Scientist: The target is a Pseudomonas conjugal transfer protein: MKKIISASLVAIALATQTTTAFAKDPCETVLCMAGMLQGKGIVSGCSGPVSDFFDIVKKKKGKFKPSATQDARRQFVNQCPTPGGWGDKIADKYGQLRG

The starting antibody Fv, with heavy (HC) and light (LC) chains each numbered sequentially, is: VH: QVQLVQSGAEVKKPGSSVKVSCKASGGTSKMYSVSWVRQAPGQGLEYLGEVLHLIDDVNYNKKFKGRVTITADKSTSTAYMELSSLRSEDTAVYYCAREELGGRGPYKLFYYWGQGTMVTVSS VL: DVVMTQSPLSLPVTLGQPASISCRSSQSLAVSNGNIFLNWFQQRPGQSPRRLIYKVSTRSSGVPDRFSGSGSGTDFTLKISRVEAEDVGVYYCMQLTHDPRTFGQGTKLEIK

Colleague: All structures and binding changes here are predicted, not measured.

Scientist: LC R101 hydrogen-bonds to the target's P81 backbone and rests against P83. What is expected from R to S at position 101?

Colleague: Likely weaker binding than the start, which remains the current lead. No reliable pose emerges; serine is probably too short to replace arginine's contacts.

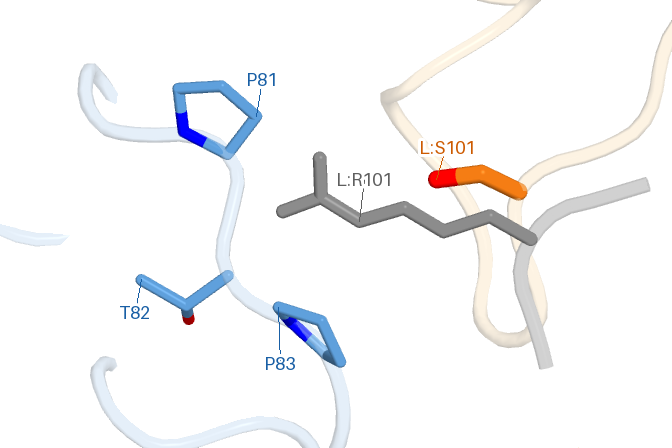
R to S at LC position 101, with the old side chain gray, the new orange, and target P81, T82 and P83 blue. In every panel, a dashed line is a polar contact in that particular model; a bond that most other predictions lack is treated as absent in the text.

Scientist: HC M31 touches target E28 and L31, while HC G102 grazes D25 and E28. What happens with M to Y at position 31 and G to S at 102?

Colleague: Predicted binding improves greatly, making this the current lead. HC Y31 contacts target E28 and P49 and hydrogen-bonds to the G45 backbone, while HC S102 hydrogen-bonds to target E28. Either mutation could drive the gain.

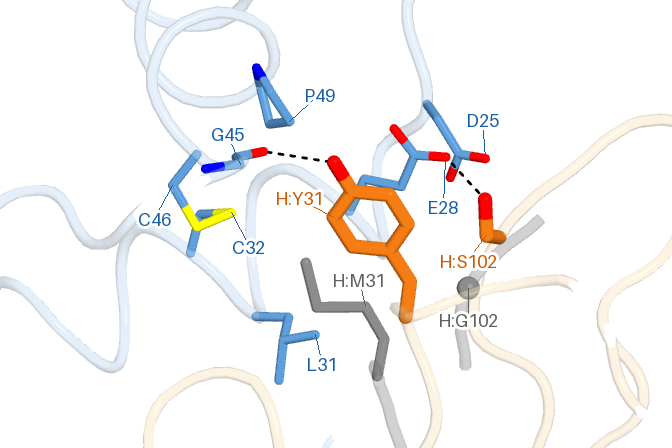
M to Y at HC position 31 and G to S at 102, near target E28, G45 and P49.

Scientist: HC L101 contacts target C27 and the E28 backbone; LC S32 hydrogen-bonds to target N78. Your estimate for L to K at HC position 101 with S to Y at LC position 32?

Colleague: It likely impairs binding severely, leaving no dependable pose. Charge at a hydrophobic contact or bulk at a small polar one could be responsible.

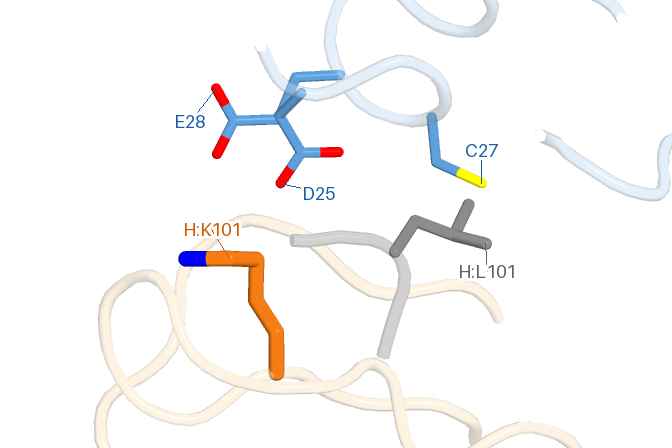
L to K at HC position 101, overlaid on the earlier pose beside target D25, C27 and E28.

Scientist: HC L54 touches target L31 and C46, and HC Y107 hydrogen-bonds to target D25 and C27. Does L to F at position 54 with Y to G at 107 improve binding?

Colleague: No, predicted binding falls sharply, and the pose is uncertain. Phenylalanine may crowd its site, while glycine gives up tyrosine's ring and hydroxyl.

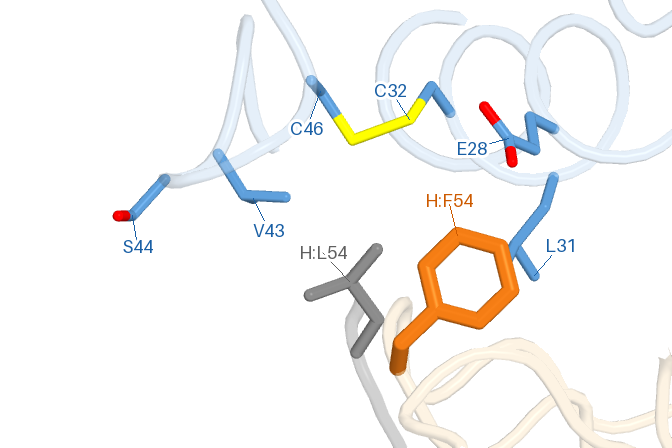
L to F at HC position 54, overlaid on the earlier pose near target L31, C32 and C46.

Scientist: HC L101 sits against target C27, and LC L96 brushes target T82. Should L to M at HC position 101 with L to F at LC position 96 bind worse?

Colleague: Yes, it should. HC M101 retains target C27 and LC F96 reaches target T82 and G84, but HC L52 and L54 lose target L31, which may outweigh that.

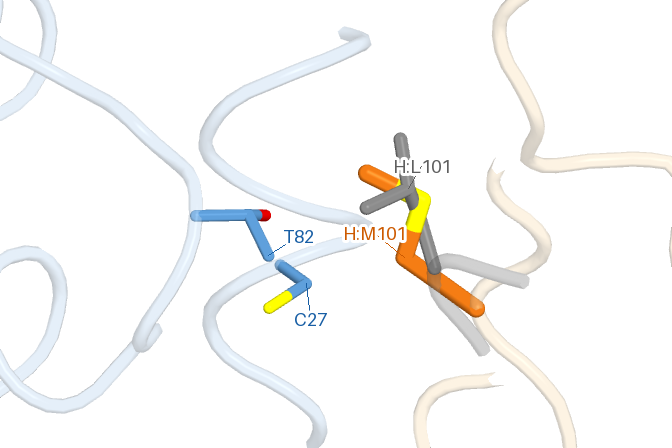
L to M at HC position 101, with target C27 and T82.

Scientist: LC N33 touches target N78, and LC F37 lies against target C80 and P81. Does N to S at position 33 with F to M at 37 disrupt association?

Colleague: No, predicted association improves, and this becomes the current lead. LC S33 only skims target N78 and Q79, while LC M37 keeps target P81. These local contacts don't explain the gain, though HC K30 adds a hydrogen bond to the target's S44 backbone.

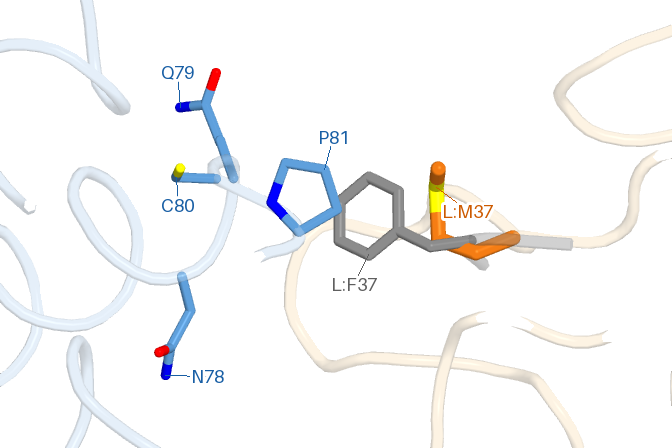
F to M at LC position 37, with target N78 through P81.

Scientist: HC I55 contacts target A34, G35 and Q38, and its backbone bonds to K40, which HC D56 grazes. What is expected from I to R at position 55 with D to E at 56?

Colleague: Likely much weaker binding than the current lead, with no trustworthy pose. Long, charged arginine may fit poorly against this helix, though the mutations aren't separated.

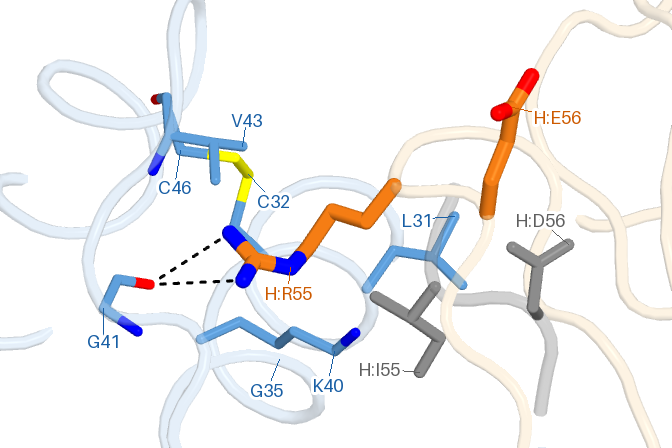
I to R at HC position 55 and D to E at 56, near target G35 and K40.

Scientist: LC V31 has no lasting target contact. What happens with V to N at position 31?

Colleague: Modelled binding improves greatly, so this is now the current lead. LC N31 hydrogen-bonds to the target's N78 backbone, and LC S32 gains a bond to the same residue. The amide probably anchors this loop as valine cannot.

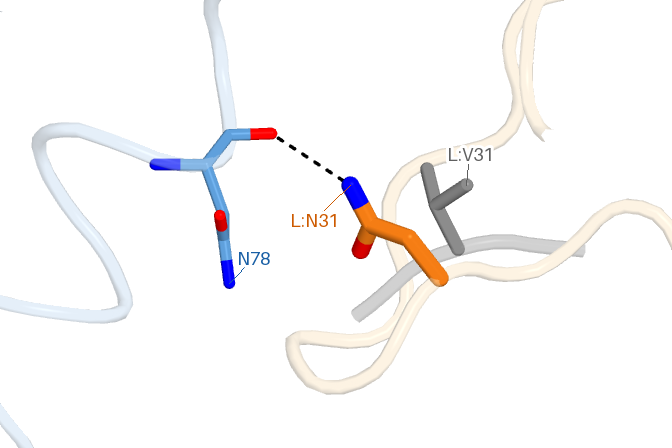
V to N at LC position 31, beside target N78.

Scientist: HC E50 touches target P83, and HC S102 hydrogen-bonds to target E28. Your estimate for E to V at position 50 with S to Y at 102?

Colleague: It likely impairs binding badly. HC V50 still meets target P83, but HC Y102 lies against target D25 instead. Losing the E28 bond is a plausible cause.

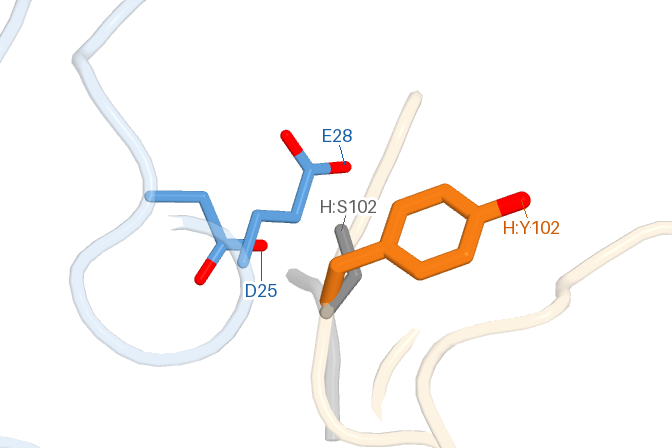
S to Y at HC position 102, with target D25 and E28.

Scientist: HC T28 makes no consistent contact, while HC Y31 touches target E28 and L31. Does T to W at position 28 with Y to K at 31 improve binding?

Colleague: No, computed binding declines steeply. HC W28 stays unengaged, and HC K31 forms a salt bridge with target E28, yet HC S102 loses its bond there. Lysine may compete with serine for that carboxylate.

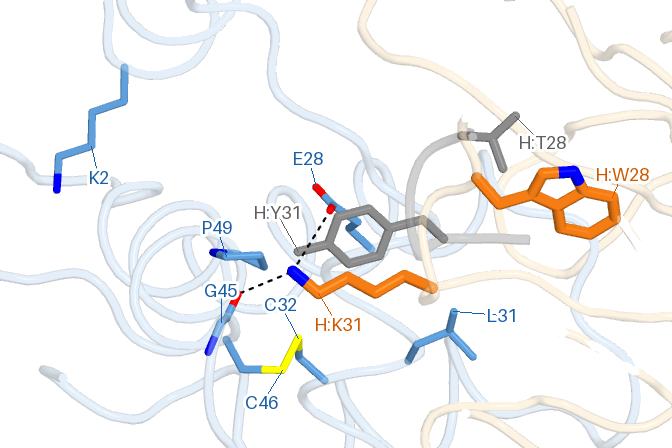
T to W at HC position 28 and Y to K at 31, near target E28, L31 and G45.

Scientist: HC L52 contacts target L31 and T82; LC N35 bonds to the target's N78 backbone and touches Q79. Should L to F at HC position 52 with N to S at LC position 35 bind worse?

Colleague: Yes, that is the prediction. HC F52 reaches target L31, P83 and W86, but LC S35 loses the backbone bond and HC D57 its bond to target W86. Extra packing apparently doesn't compensate.

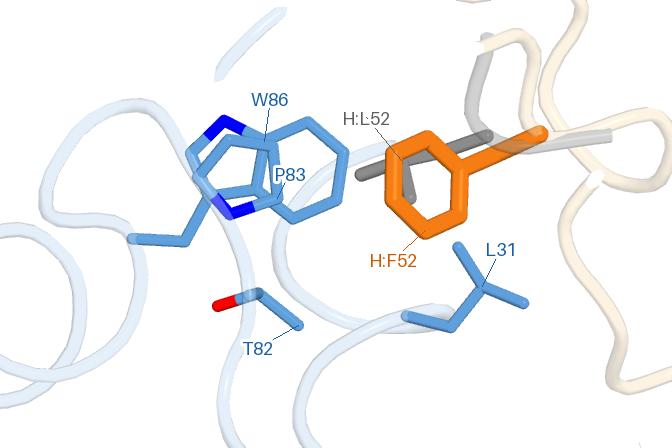
L to F at HC position 52, with target L31, T82, P83 and W86.

Scientist: HC L101 meets target C27, and HC S102 bonds to target E28. Does L to M at position 101 with S to H at 102 disrupt association?

Colleague: Yes, the predicted disruption is large. HC M101 contacts target C27 and L31. HC H102 touches target E28 without hydrogen bonding, and HC R104 loses its salt bridge there, suggesting that this polar network matters.

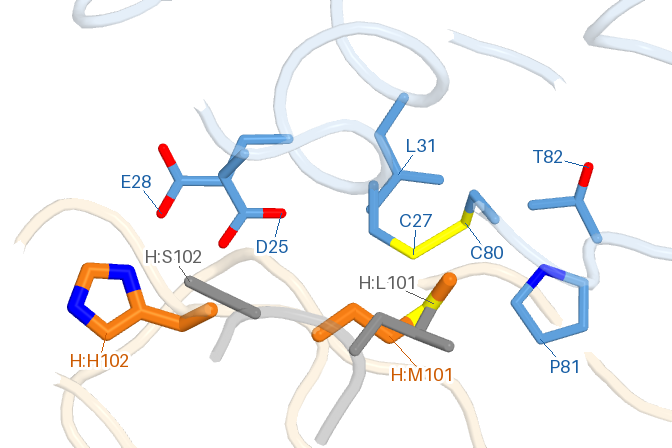
L to M at HC position 101 and S to H at 102, near target C27, E28 and L31.

Scientist: HC I55 lies against target A34, G35 and Q38, with its backbone bonded to K40. What is expected from I to L at position 55 alone?

Colleague: Likely much weaker binding. HC L55 touches target A34, Q38 and W86 but loses G35 and the K40 bond. Both residues are hydrophobic and equally large, so isoleucine's branching probably provides the fit.

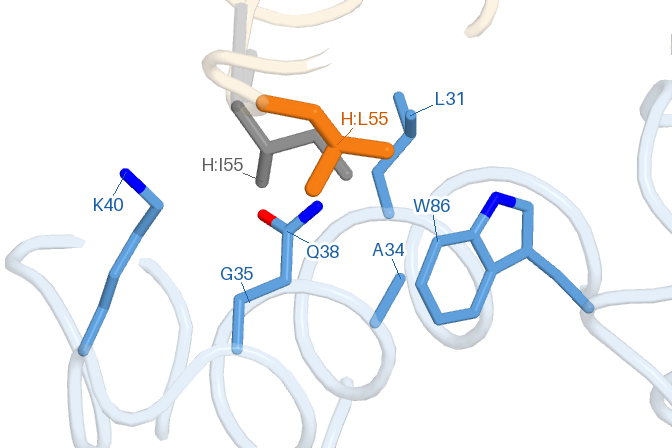
I to L at HC position 55, with target A34, G35, Q38, K40 and W86.

Scientist: LC S33 now hydrogen-bonds to target N78 and the R74 backbone and touches Q75; LC L96 grazes target P81. What happens with S to H at position 33 and L to G at 96?

Colleague: Predicted binding gets far weaker. LC H33 merely touches target N78, LC G96 makes no stable contact, and LC N31 loses its bond. Histidine may crowd its loop, or glycine may loosen the neighbouring one.

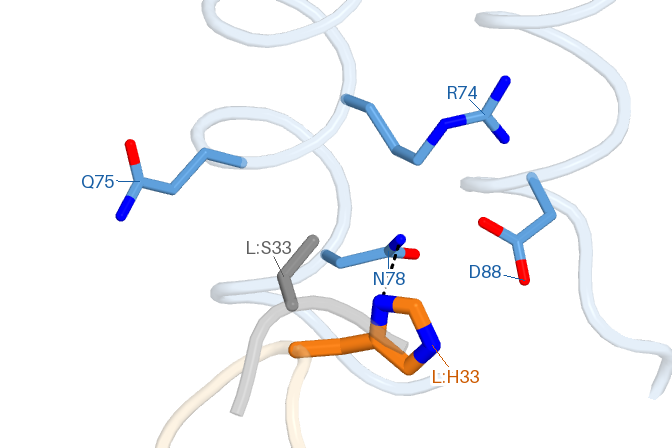
S to H at LC position 33, with target R74, Q75, N78 and D88.

Scientist: HC R104 bonds to the target's A23 backbone, touches D25 and forms a salt bridge with E28; LC N31 bonds to the target's N78 backbone. Your estimate for R to G at HC position 104 with N to H at LC position 31?

Colleague: It likely impairs binding. HC G104 offers only a backbone bond to target D25, and LC H31 touches target N78 without bonding. Either loss could account for it.

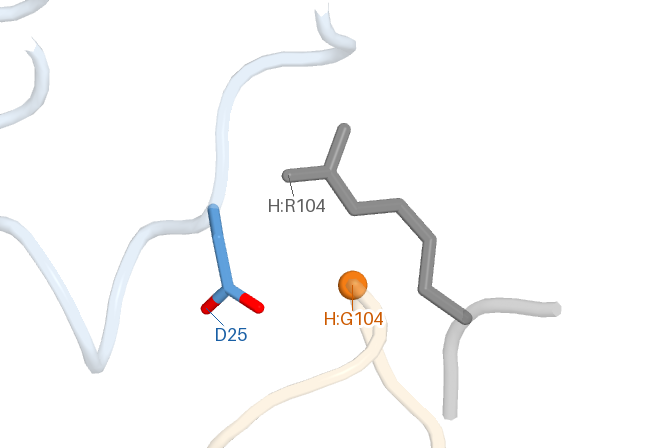
R to G at HC position 104 beside target D25, with the old binder overlaid on the new pose.

Scientist: Which design is best overall?

Colleague: The current lead, with HC Y31 and S102 and LC N31, S33 and M37, is predicted to bind far better than the start: VH: QVQLVQSGAEVKKPGSSVKVSCKASGGTSKYYSVSWVRQAPGQGLEYLGEVLHLIDDVNYNKKFKGRVTITADKSTSTAYMELSSLRSEDTAVYYCAREELSGRGPYKLFYYWGQGTMVTVSS VL: DVVMTQSPLSLPVTLGQPASISCRSSQSLANSSGNIMLNWFQQRPGQSPRRLIYKVSTRSSGVPDRFSGSGSGTDFTLKISRVEAEDVGVYYCMQLTHDPRTFGQGTKLEIK

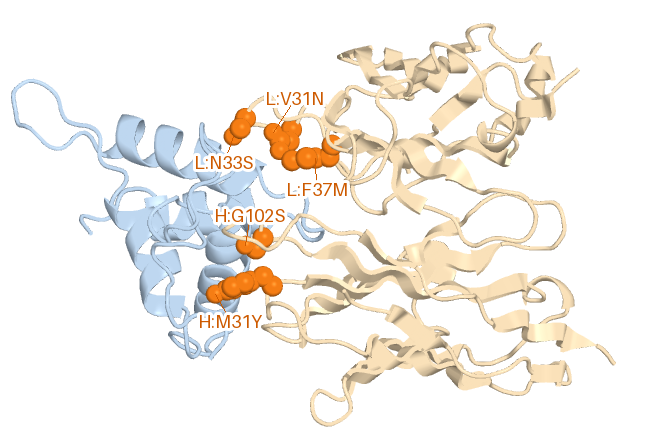
The final complex, with the target pale blue, the binder pale orange and side chains that differ from the start as orange spheres.

Scientist: What does this target want from a binder?

Colleague: Single mutations give the clearest evidence. The predictions favor isoleucine at HC 55 against the target's A34 to Q38 helix, asparagine at LC 31 for the target's N78 backbone, and arginine at LC 101 reaching target P81 and P83.

Less certainly, from paired mutations, they favor HC Y31, S102 and R104 around target E28, and leucines at HC 52, 54 and 101 over the hydrophobic patch at target L31 and C27. Small polar side chains, LC S32, S33 and N35, suit the area around target N78, with flexible LC M37 against target P81.

They argue against bulk at HC 102 or LC 32 and 33, positive charge at HC 31, 55 or 101, and trading well-placed hydrogen bonds for extra packing.